Biochemist: The target is a DUF167 domain-containing protein from a Candidatus Dojkabacteria bacterium.

Its sequence: MIINVKVTTRSRKSDVKVSDGVYLVSLKSLPFKNKANIELINTLSSYFNVSKSSIKILRGLKSRHKLVEIKQDDT

The starting design, a 71-residue minibinder: SNESKLKKRKKKLMKKQDNFMQKHDDFLDEIEAKGGDSPKDKKKIEKAEKSYDKKYEKFIKKYRAIFKALQ

Predicted starting complex, target first:
């Protein structure tokens, strides 16, 4: 499954909202790109109840607009 | 079937979006490799981000139309 994600950093809470098939993710991380991307993966892992290794940022590593792949494997 | 055609349109749109986003990622990487923190560089990034946001929203509008049609 591939999703469109829009990230907001420096939020008071991590949160996931869905608006018309777009995932709006609020992160607590500072604007350091690596830490925000790590928190994004953790947040989506919890939201979708999948392992962190099931989540891959395909595009937008340095952008607030991201294309993210989520592998949902039953085995 | 109509569902099959819509899913195929979604795949084509995602490939176009992937190429578009890759070009923007490459642009940001290139500026970063050249230092990337001058006032001129920040202005280039700001201008590029405005154009990128407008085109990104066009993709999202098309996805919303496909999403509604699949419901």
């Amino acid at each position: 499954m591939i999703i469109n994600v829009k990230v907001t950093t420096r939020s008071r809470k991590s949160d996931v909202k869905v608006s018309d098939g777009v995932y709006l993710v609020s992160l607590k991380s500072l604007p350091f790109k690596n830490k925000a991307n790590i928190e994004l993966i953790n947040t989506l892992s919890s939201y979708f109840n999948v392992s962190k290794s099931s989540i891959k940022i395909l595009r937008g590593l340095k952008s607030r607009h991201k294309l993210v792949e989520i592998k949902q494997d039953d085995t | 079937s109509n569902e099959s055609k819509l899913k195929k349109r979604k795949k084509k749109l995602m490939k176009k979006q992937d190429n578009f986003m890759q070009k923007h990622d490459d642009f940001l990487d290139e500026i970063e490799a050249k230092g990337g923190d001058s006032p001129k560089d920040k202005k280039k990034i700001e201008k590029a981000e405005k154009s990128y946001d407008k085109k990104y929203e066009k993709f999202i509008k098309k996805y919303r139309a496909i999403f509604k049609a699949l419901q």

How does the binder sit?

Structural biologist: All structures and binding effects here come from modelling, not experiment. Two helices lie against the target's strands and loops. Helix 1 sets M21 against target R59, K66 and L67, and offers acidic side chains to R59 and K62. Helix 2 runs past target R64, H65, N4 and V22 to the loop at D20.

Biochemist: What does M21H/E32Y do?

Structural biologist: Predicted affinity falls, and the mutant has no reliable placement. In helix 1, it trades the flexible, nonpolar M21 for a polar ring and removes the charge E32 pairs with target K62. Either swap could be responsible.

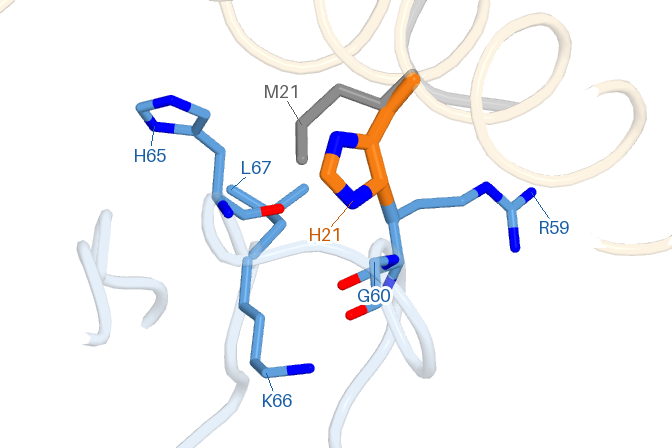
Binder swap M21H near target R59, K66 and L67, with the old side chain gray, the new one orange and target residues blue. Throughout, dashed lines are the polar contacts of just the one model drawn; a bond that most other predictions lack is treated as absent in the text.

Biochemist: And Q17N/M21S/Y52H/R64H?

Structural biologist: It is expected to be a much weaker binder, with no dependable pose. Serine probably cannot fill M21's space, and asparagine may fall short of target N4, which Q17 hydrogen-bonds. The histidines replace helix 2 residues resting on target H65 and D20.

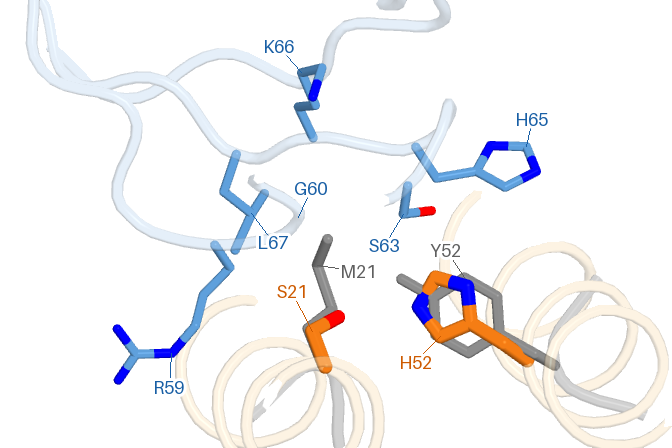
Binder swaps M21S and Y52H near target R59, H65 and L67.

Biochemist: What about Q22E/D53W?

Structural biologist: That is predicted to destabilize the complex greatly, leaving its arrangement uncertain. Glutamate could suit target R59, which Q22 hydrogen-bonds, so I suspect the tryptophan. Binder D53 forms a salt bridge with target R64 and a hydrogen bond to H65, and a bulky, neutral ring is a poor substitute.

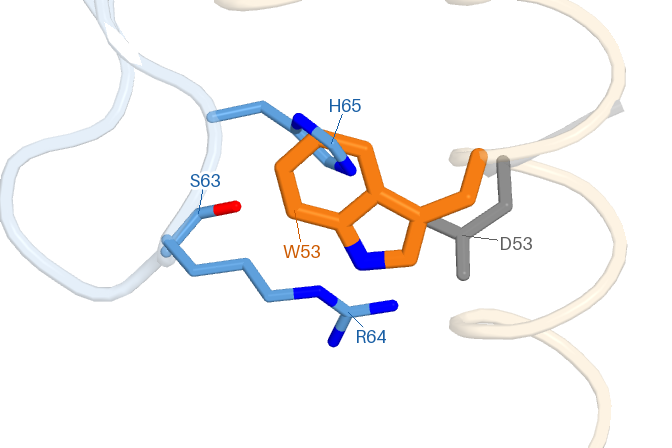
Binder swap D53W, overlaid on the earlier pose, beside target R64 and H65.

Biochemist: How does Q17H/D18Y/M21E/I60M fare?

Structural biologist: It is far less likely to bind, by the model, and its position is unresolved. It gives up binder D18's salt bridge to target R59, alters both Q17 and I60 beside target N4, and puts a charge where M21 meets L67. Burying that charge could be costly.

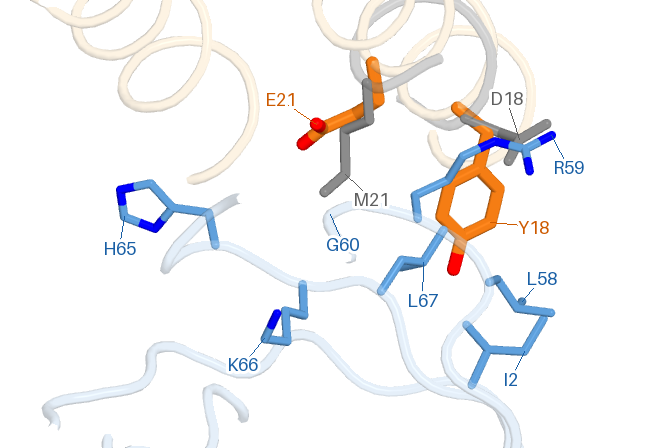
Binder swaps M21E and D18Y, overlaid on the earlier pose, near target R59 and L67.

Biochemist: And D25Y/D53S?

Structural biologist: Predicted affinity drops sharply, and no convincing pose emerges. Binder D25 hydrogen-bonds the backbone of target G60, a close approach that may leave little room for tyrosine. Serine at 53 cannot keep the salt bridge to target R64.

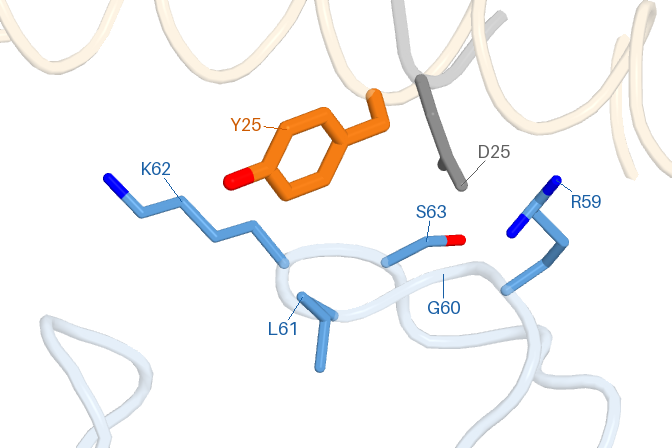
Binder swap D25Y by the target's R59 to S63 stretch.

Biochemist: What happens with D18Q/M21N/D29W/D53M?

Structural biologist: These swaps are expected to hurt badly, and the binder cannot be placed with confidence. They remove the acidic partners of target R59, K62 and R64 while making position 21 polar. Stripping so much negative charge probably suits this basic surface poorly.

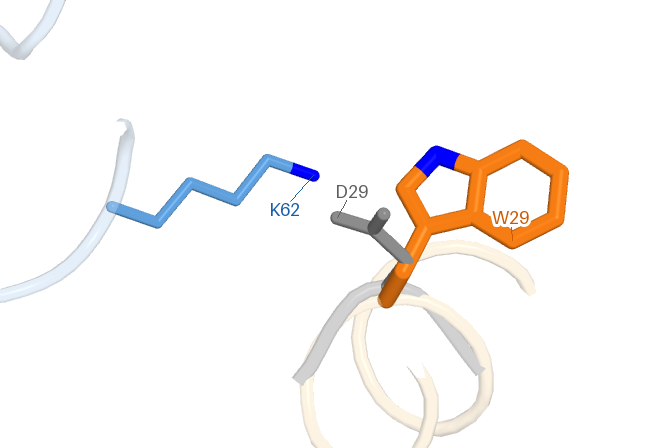
Binder swap D29W, overlaid on the earlier pose, beside target K62.

Biochemist: What about D25V/E32D?

Structural biologist: Binding is predicted to be much weaker, again without a trustworthy pose. Valine's side chain cannot make D25's hydrogen bond to target G60. Aspartate at 32 keeps the charge but may not reach target K62.

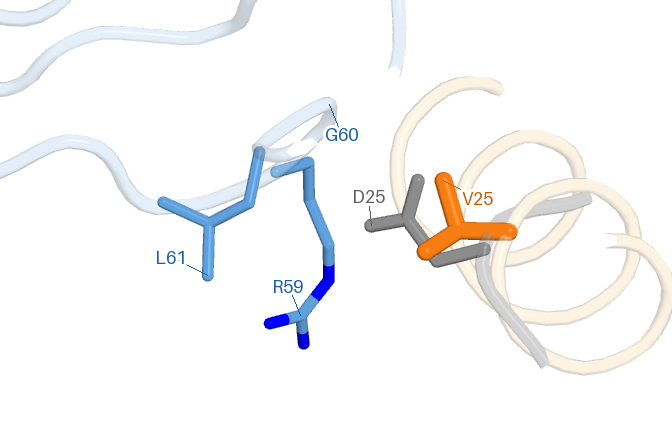
Binder swap D25V, overlaid on the earlier pose, near target R59, G60 and L61.

Biochemist: And Q17S/D25Y/D53Q/R64K?

Structural biologist: By the model, it is much less likely to bind, and where it would sit is unclear. The binder again loses D25 and D53, which may be the main cost, but the residues facing target N4 and D20 change too.

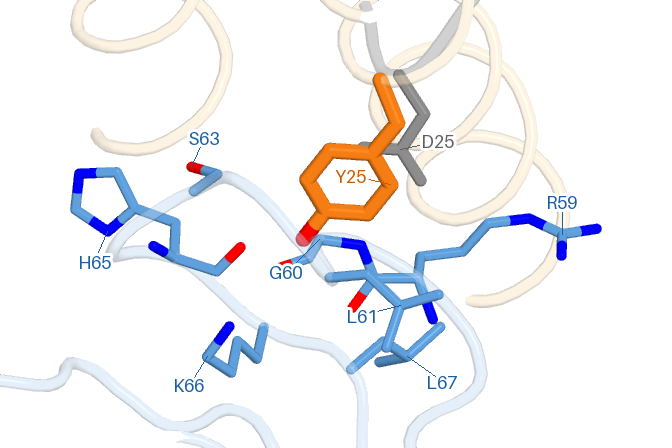
Binder swap D25Y, overlaid on the earlier pose, near target R59, G60 and S63.

Biochemist: What does D18H/Y63F do?

Structural biologist: Predicted affinity rises greatly, making this the best design so far. H18 gives up aspartate's salt bridge but lies against both target R59 and L67. In helix 2, Y63 only grazes target N4, whereas F63 settles onto G21 and V22, perhaps more easily without a hydroxyl to accommodate. Binder R64 also gains hydrogen bonds to target S19, though some contacts with I2, N4 and V22 fade. Both swaps carry forward, and their contributions cannot be separated.

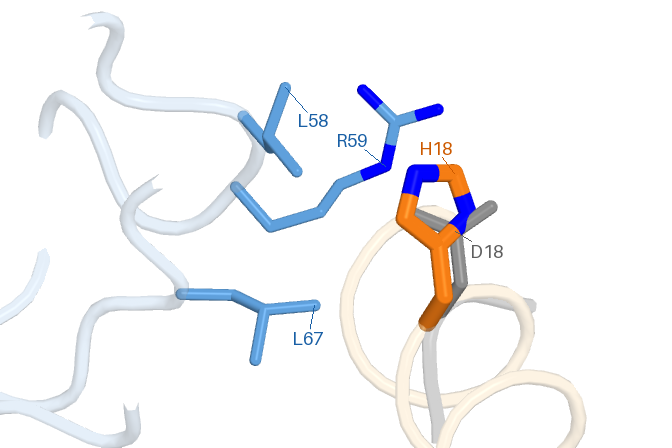
Binder swap D18H beside target L58, R59 and L67.

Biochemist: On that background, what about M21F/E32D?

Structural biologist: It is expected to be a far weaker binder, with no clear pose. M21 here fits against target R59, H65, K66 and L67, where a rigid ring may adapt poorly. E32 pairs with target K33 and K62, so shortening it could also matter.

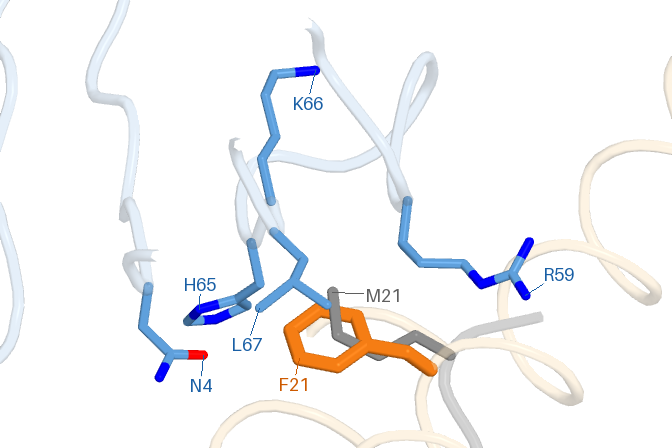
Binder swap M21F among target N4, R59, H65, K66 and L67.

Biochemist: And D25S/D53S/Y56E/K68T?

Structural biologist: The mutant is predicted to destabilize the complex severely, and its geometry is uncertain. Besides losing both aspartates, it replaces the ring resting on target H65 with a charge and removes binder K68's salt bridge to target D20.

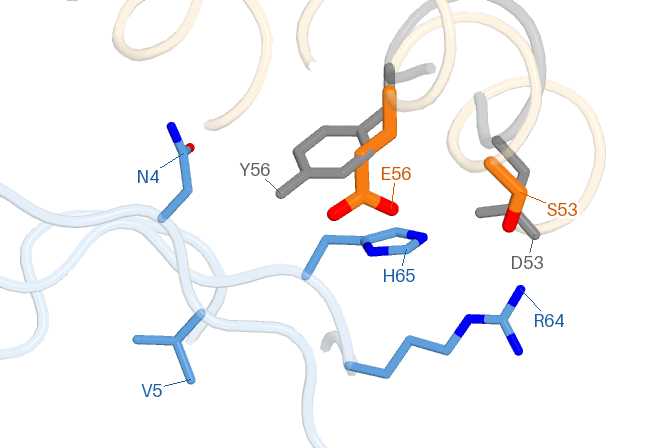
Binder swaps Y56E and D53S, overlaid on the earlier pose, near target R64 and H65.

Biochemist: How does M14Q/F67H compare?

Structural biologist: It is expected to hurt. Binder position 14 hardly meets the target either way. H67 touches target D20 and G21 just as F67 does, but binder F63 loses contact with G21. That loop may prefer a nonpolar ring, though the contacts explain little.

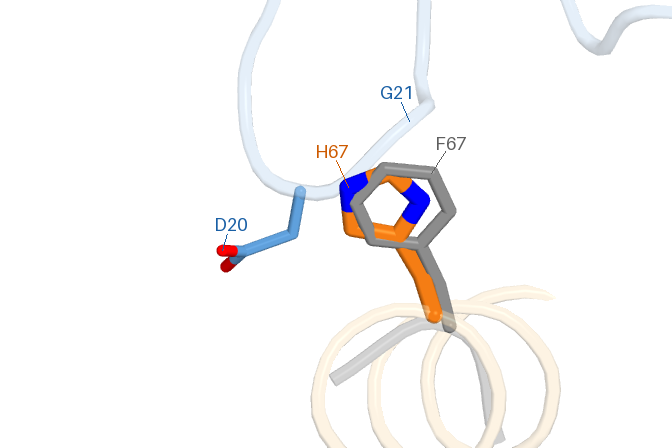
Binder swap F67H against target D20 and G21.

Biochemist: What about Q22K/Y52W/Y56M/K68R?

Structural biologist: This one is more likely to bind, by the model, and becomes the best design so far. K22 stays against target R59 without glutamine's hydrogen bond. W52 loses tyrosine's contact with target H65, while M56 keeps its own, and R68 preserves the salt bridge to D20. Binder E57 now forms a salt bridge with target K6 and a hydrogen bond to H65. The slimmer methionine may make room for that, but no swap is tested alone.

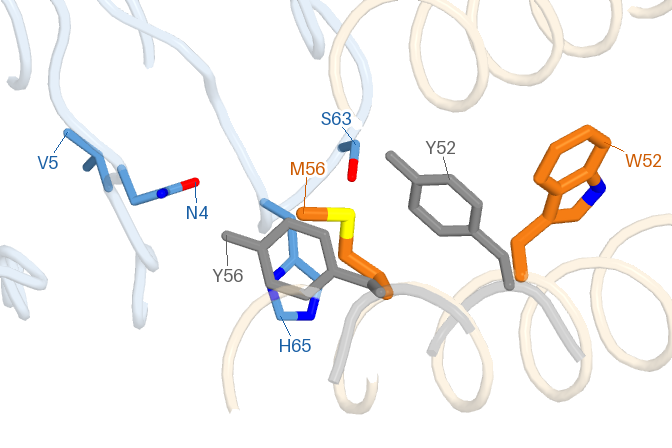
Binder swaps Y56M and Y52W near target N4, S63 and H65.

Biochemist: And H18N/R64E?

Structural biologist: Predicted affinity is about the same, so neither swap is kept. N18 hydrogen-bonds target R59 but leaves L67. Binder E64 still touches target D20 and V22, but loses arginine's bonds to S19 and D20 and brings like charges together. Binder E57 also lets go of H65. Gains at 18 may offset these losses, or the lost bonds may matter less than they appear to.

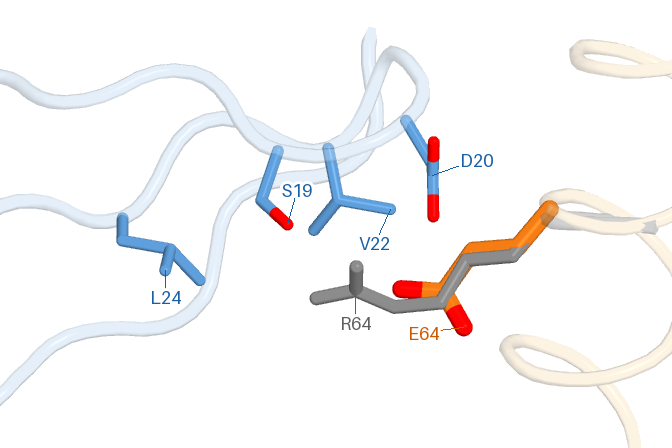
Binder swap R64E near target S19, D20 and V22.

Biochemist: What does D25E/R64Y do?

Structural biologist: Predicted affinity falls steeply. E25 keeps the hydrogen bond to target G60 and adds a salt bridge to R59, but Y64 only rests on D20, giving up S19 and V22. Helix 1 gains contact with target I2 and L67, while binder L28, E57 and F63 lose contacts with K62, H65 and G21. The larger side chains may disturb the overall fit, so an extra salt bridge is no guarantee.

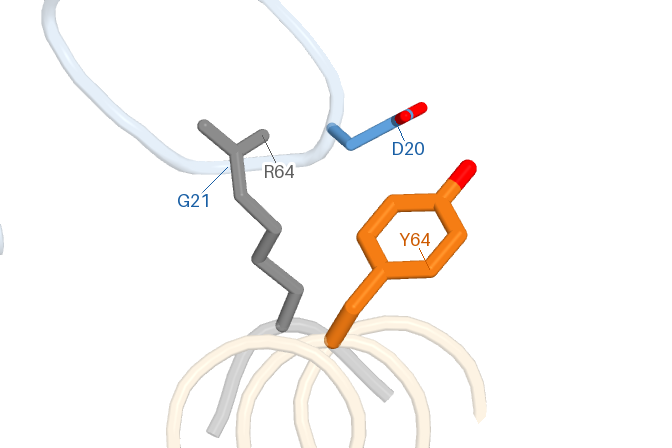
Binder swap R64Y by target D20 and G21, with the old binder overlaid on the new pose.

Biochemist: And M21Y/E32W/I60T/F67L?

Structural biologist: It is expected to bind far more weakly, and the binder shifts. Y21 hydrogen-bonds target N4 and the K66 backbone, but W32 merely leans on K62, T60 moves from N4 to D20, and L67 of the binder leaves the D20 loop. New contacts form at target S63 and R64, while binder H18, D29 and M56 lose their holds on R59, K62 and H65. Tyrosine's gains may come at the cost of the original seating.

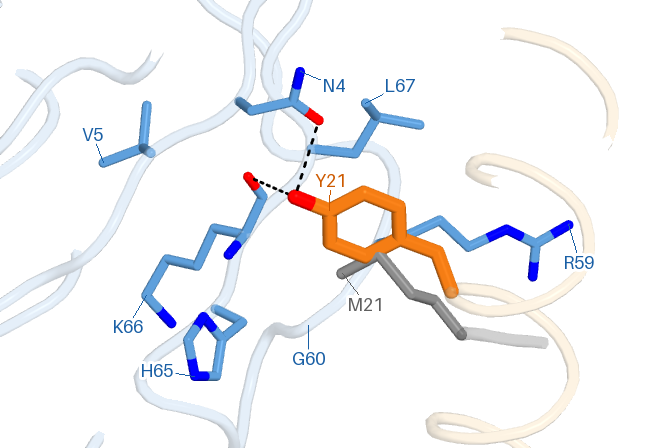
Binder swap M21Y among target N4, R59, H65, K66 and L67.

Biochemist: What about E57L/R64P?

Structural biologist: The pair is expected to hurt greatly, and no reliable pose remains. Leucine cannot reproduce E57's salt bridges to target K6 and R64 or its hydrogen bond to H65. Proline removes the arginine reaching target S19 and D20, and probably distorts helix 2.

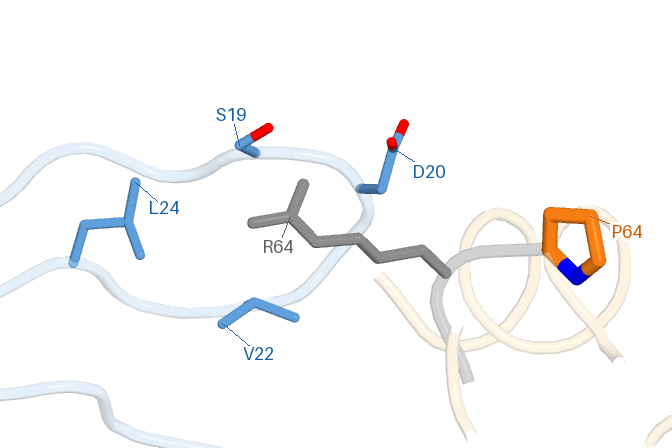
Binder swap R64P, overlaid on the earlier pose, near target S19, D20 and V22.

Biochemist: And Q17I/W52H?

Structural biologist: That is predicted to stabilize the complex, and both swaps stay. I17 exchanges a hydrogen bond to target N4 for nonpolar contact with L67. H52 just brushes target S63, where tryptophan has no lasting contact. Binder M14, D53 and I60 also gain packing against target N4, R64 and V22. Pairing isoleucine with leucine is a plausible cause, though it is not isolated.

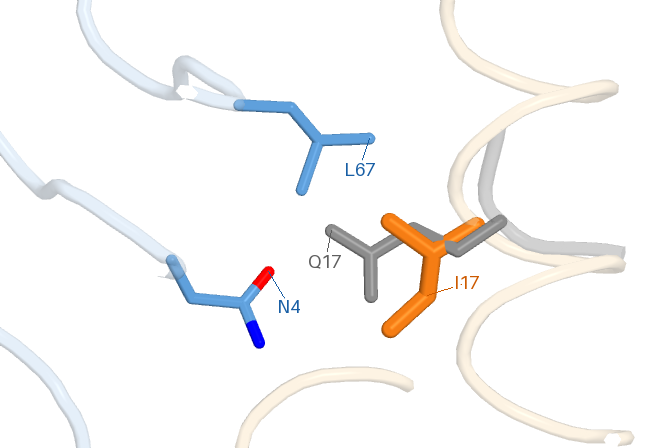
Binder swap Q17I beside target N4 and L67.

Biochemist: Which design comes out best overall?

Structural biologist: That last mutant, which differs from the start by Q17I/D18H/Q22K/Y52H/Y56M/Y63F/K68R. It is expected to be a much stronger binder, and its interface is confidently modelled.

Its sequence: SNESKLKKRKKKLMKKIHNFMKKHDDFLDEIEAKGGDSPKDKKKIEKAEKSHDKKMEKFIKKFRAIFRALQ

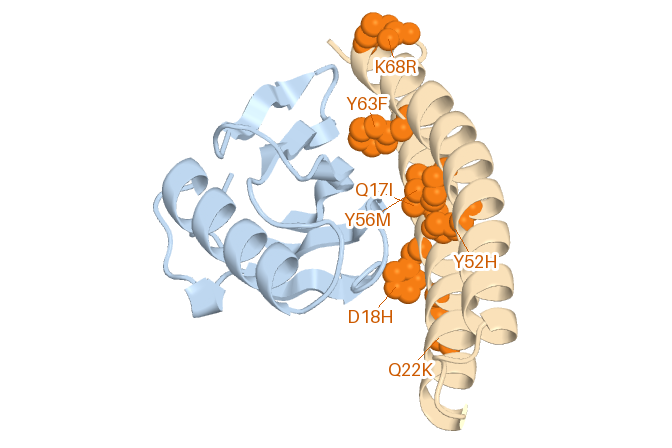
The whole final complex, with the target pale blue, the binder pale orange and side chains that differ from the start as orange spheres.

Biochemist: So what does this target want from a binder?

Structural biologist: The predictions favor close packing bordered by complementary charges, though every mutant combines swaps, so single-position preferences are inferences. On helix 1, they favor flexible M21 against target R59, H65, K66 and L67, with nonpolar I17 on L67 and neutral H18 on R59 and L67. Short D25 meets the G60 backbone, and acidic D29 and E32 meet K62.

On helix 2, they favor acidic D53 and E57 facing target R64 and K6, with M56 on H65. Nonpolar I60, F63 and F67 cover target N4, V22 and the D20 loop, where basic R68 and R64 of the binder add salt bridges. Binder position 64 has some latitude, since glutamate is tolerated alongside H18N, and position 52 makes little contact.

The predictions argue against polar or aromatic replacements for binder M21, and against disturbing D25, E32, D53 or F67, since every mutant changing one of them fares worse. Proline within helix 2 also looks risky, as do bulky swaps that win local contacts while unseating the rest of the interface.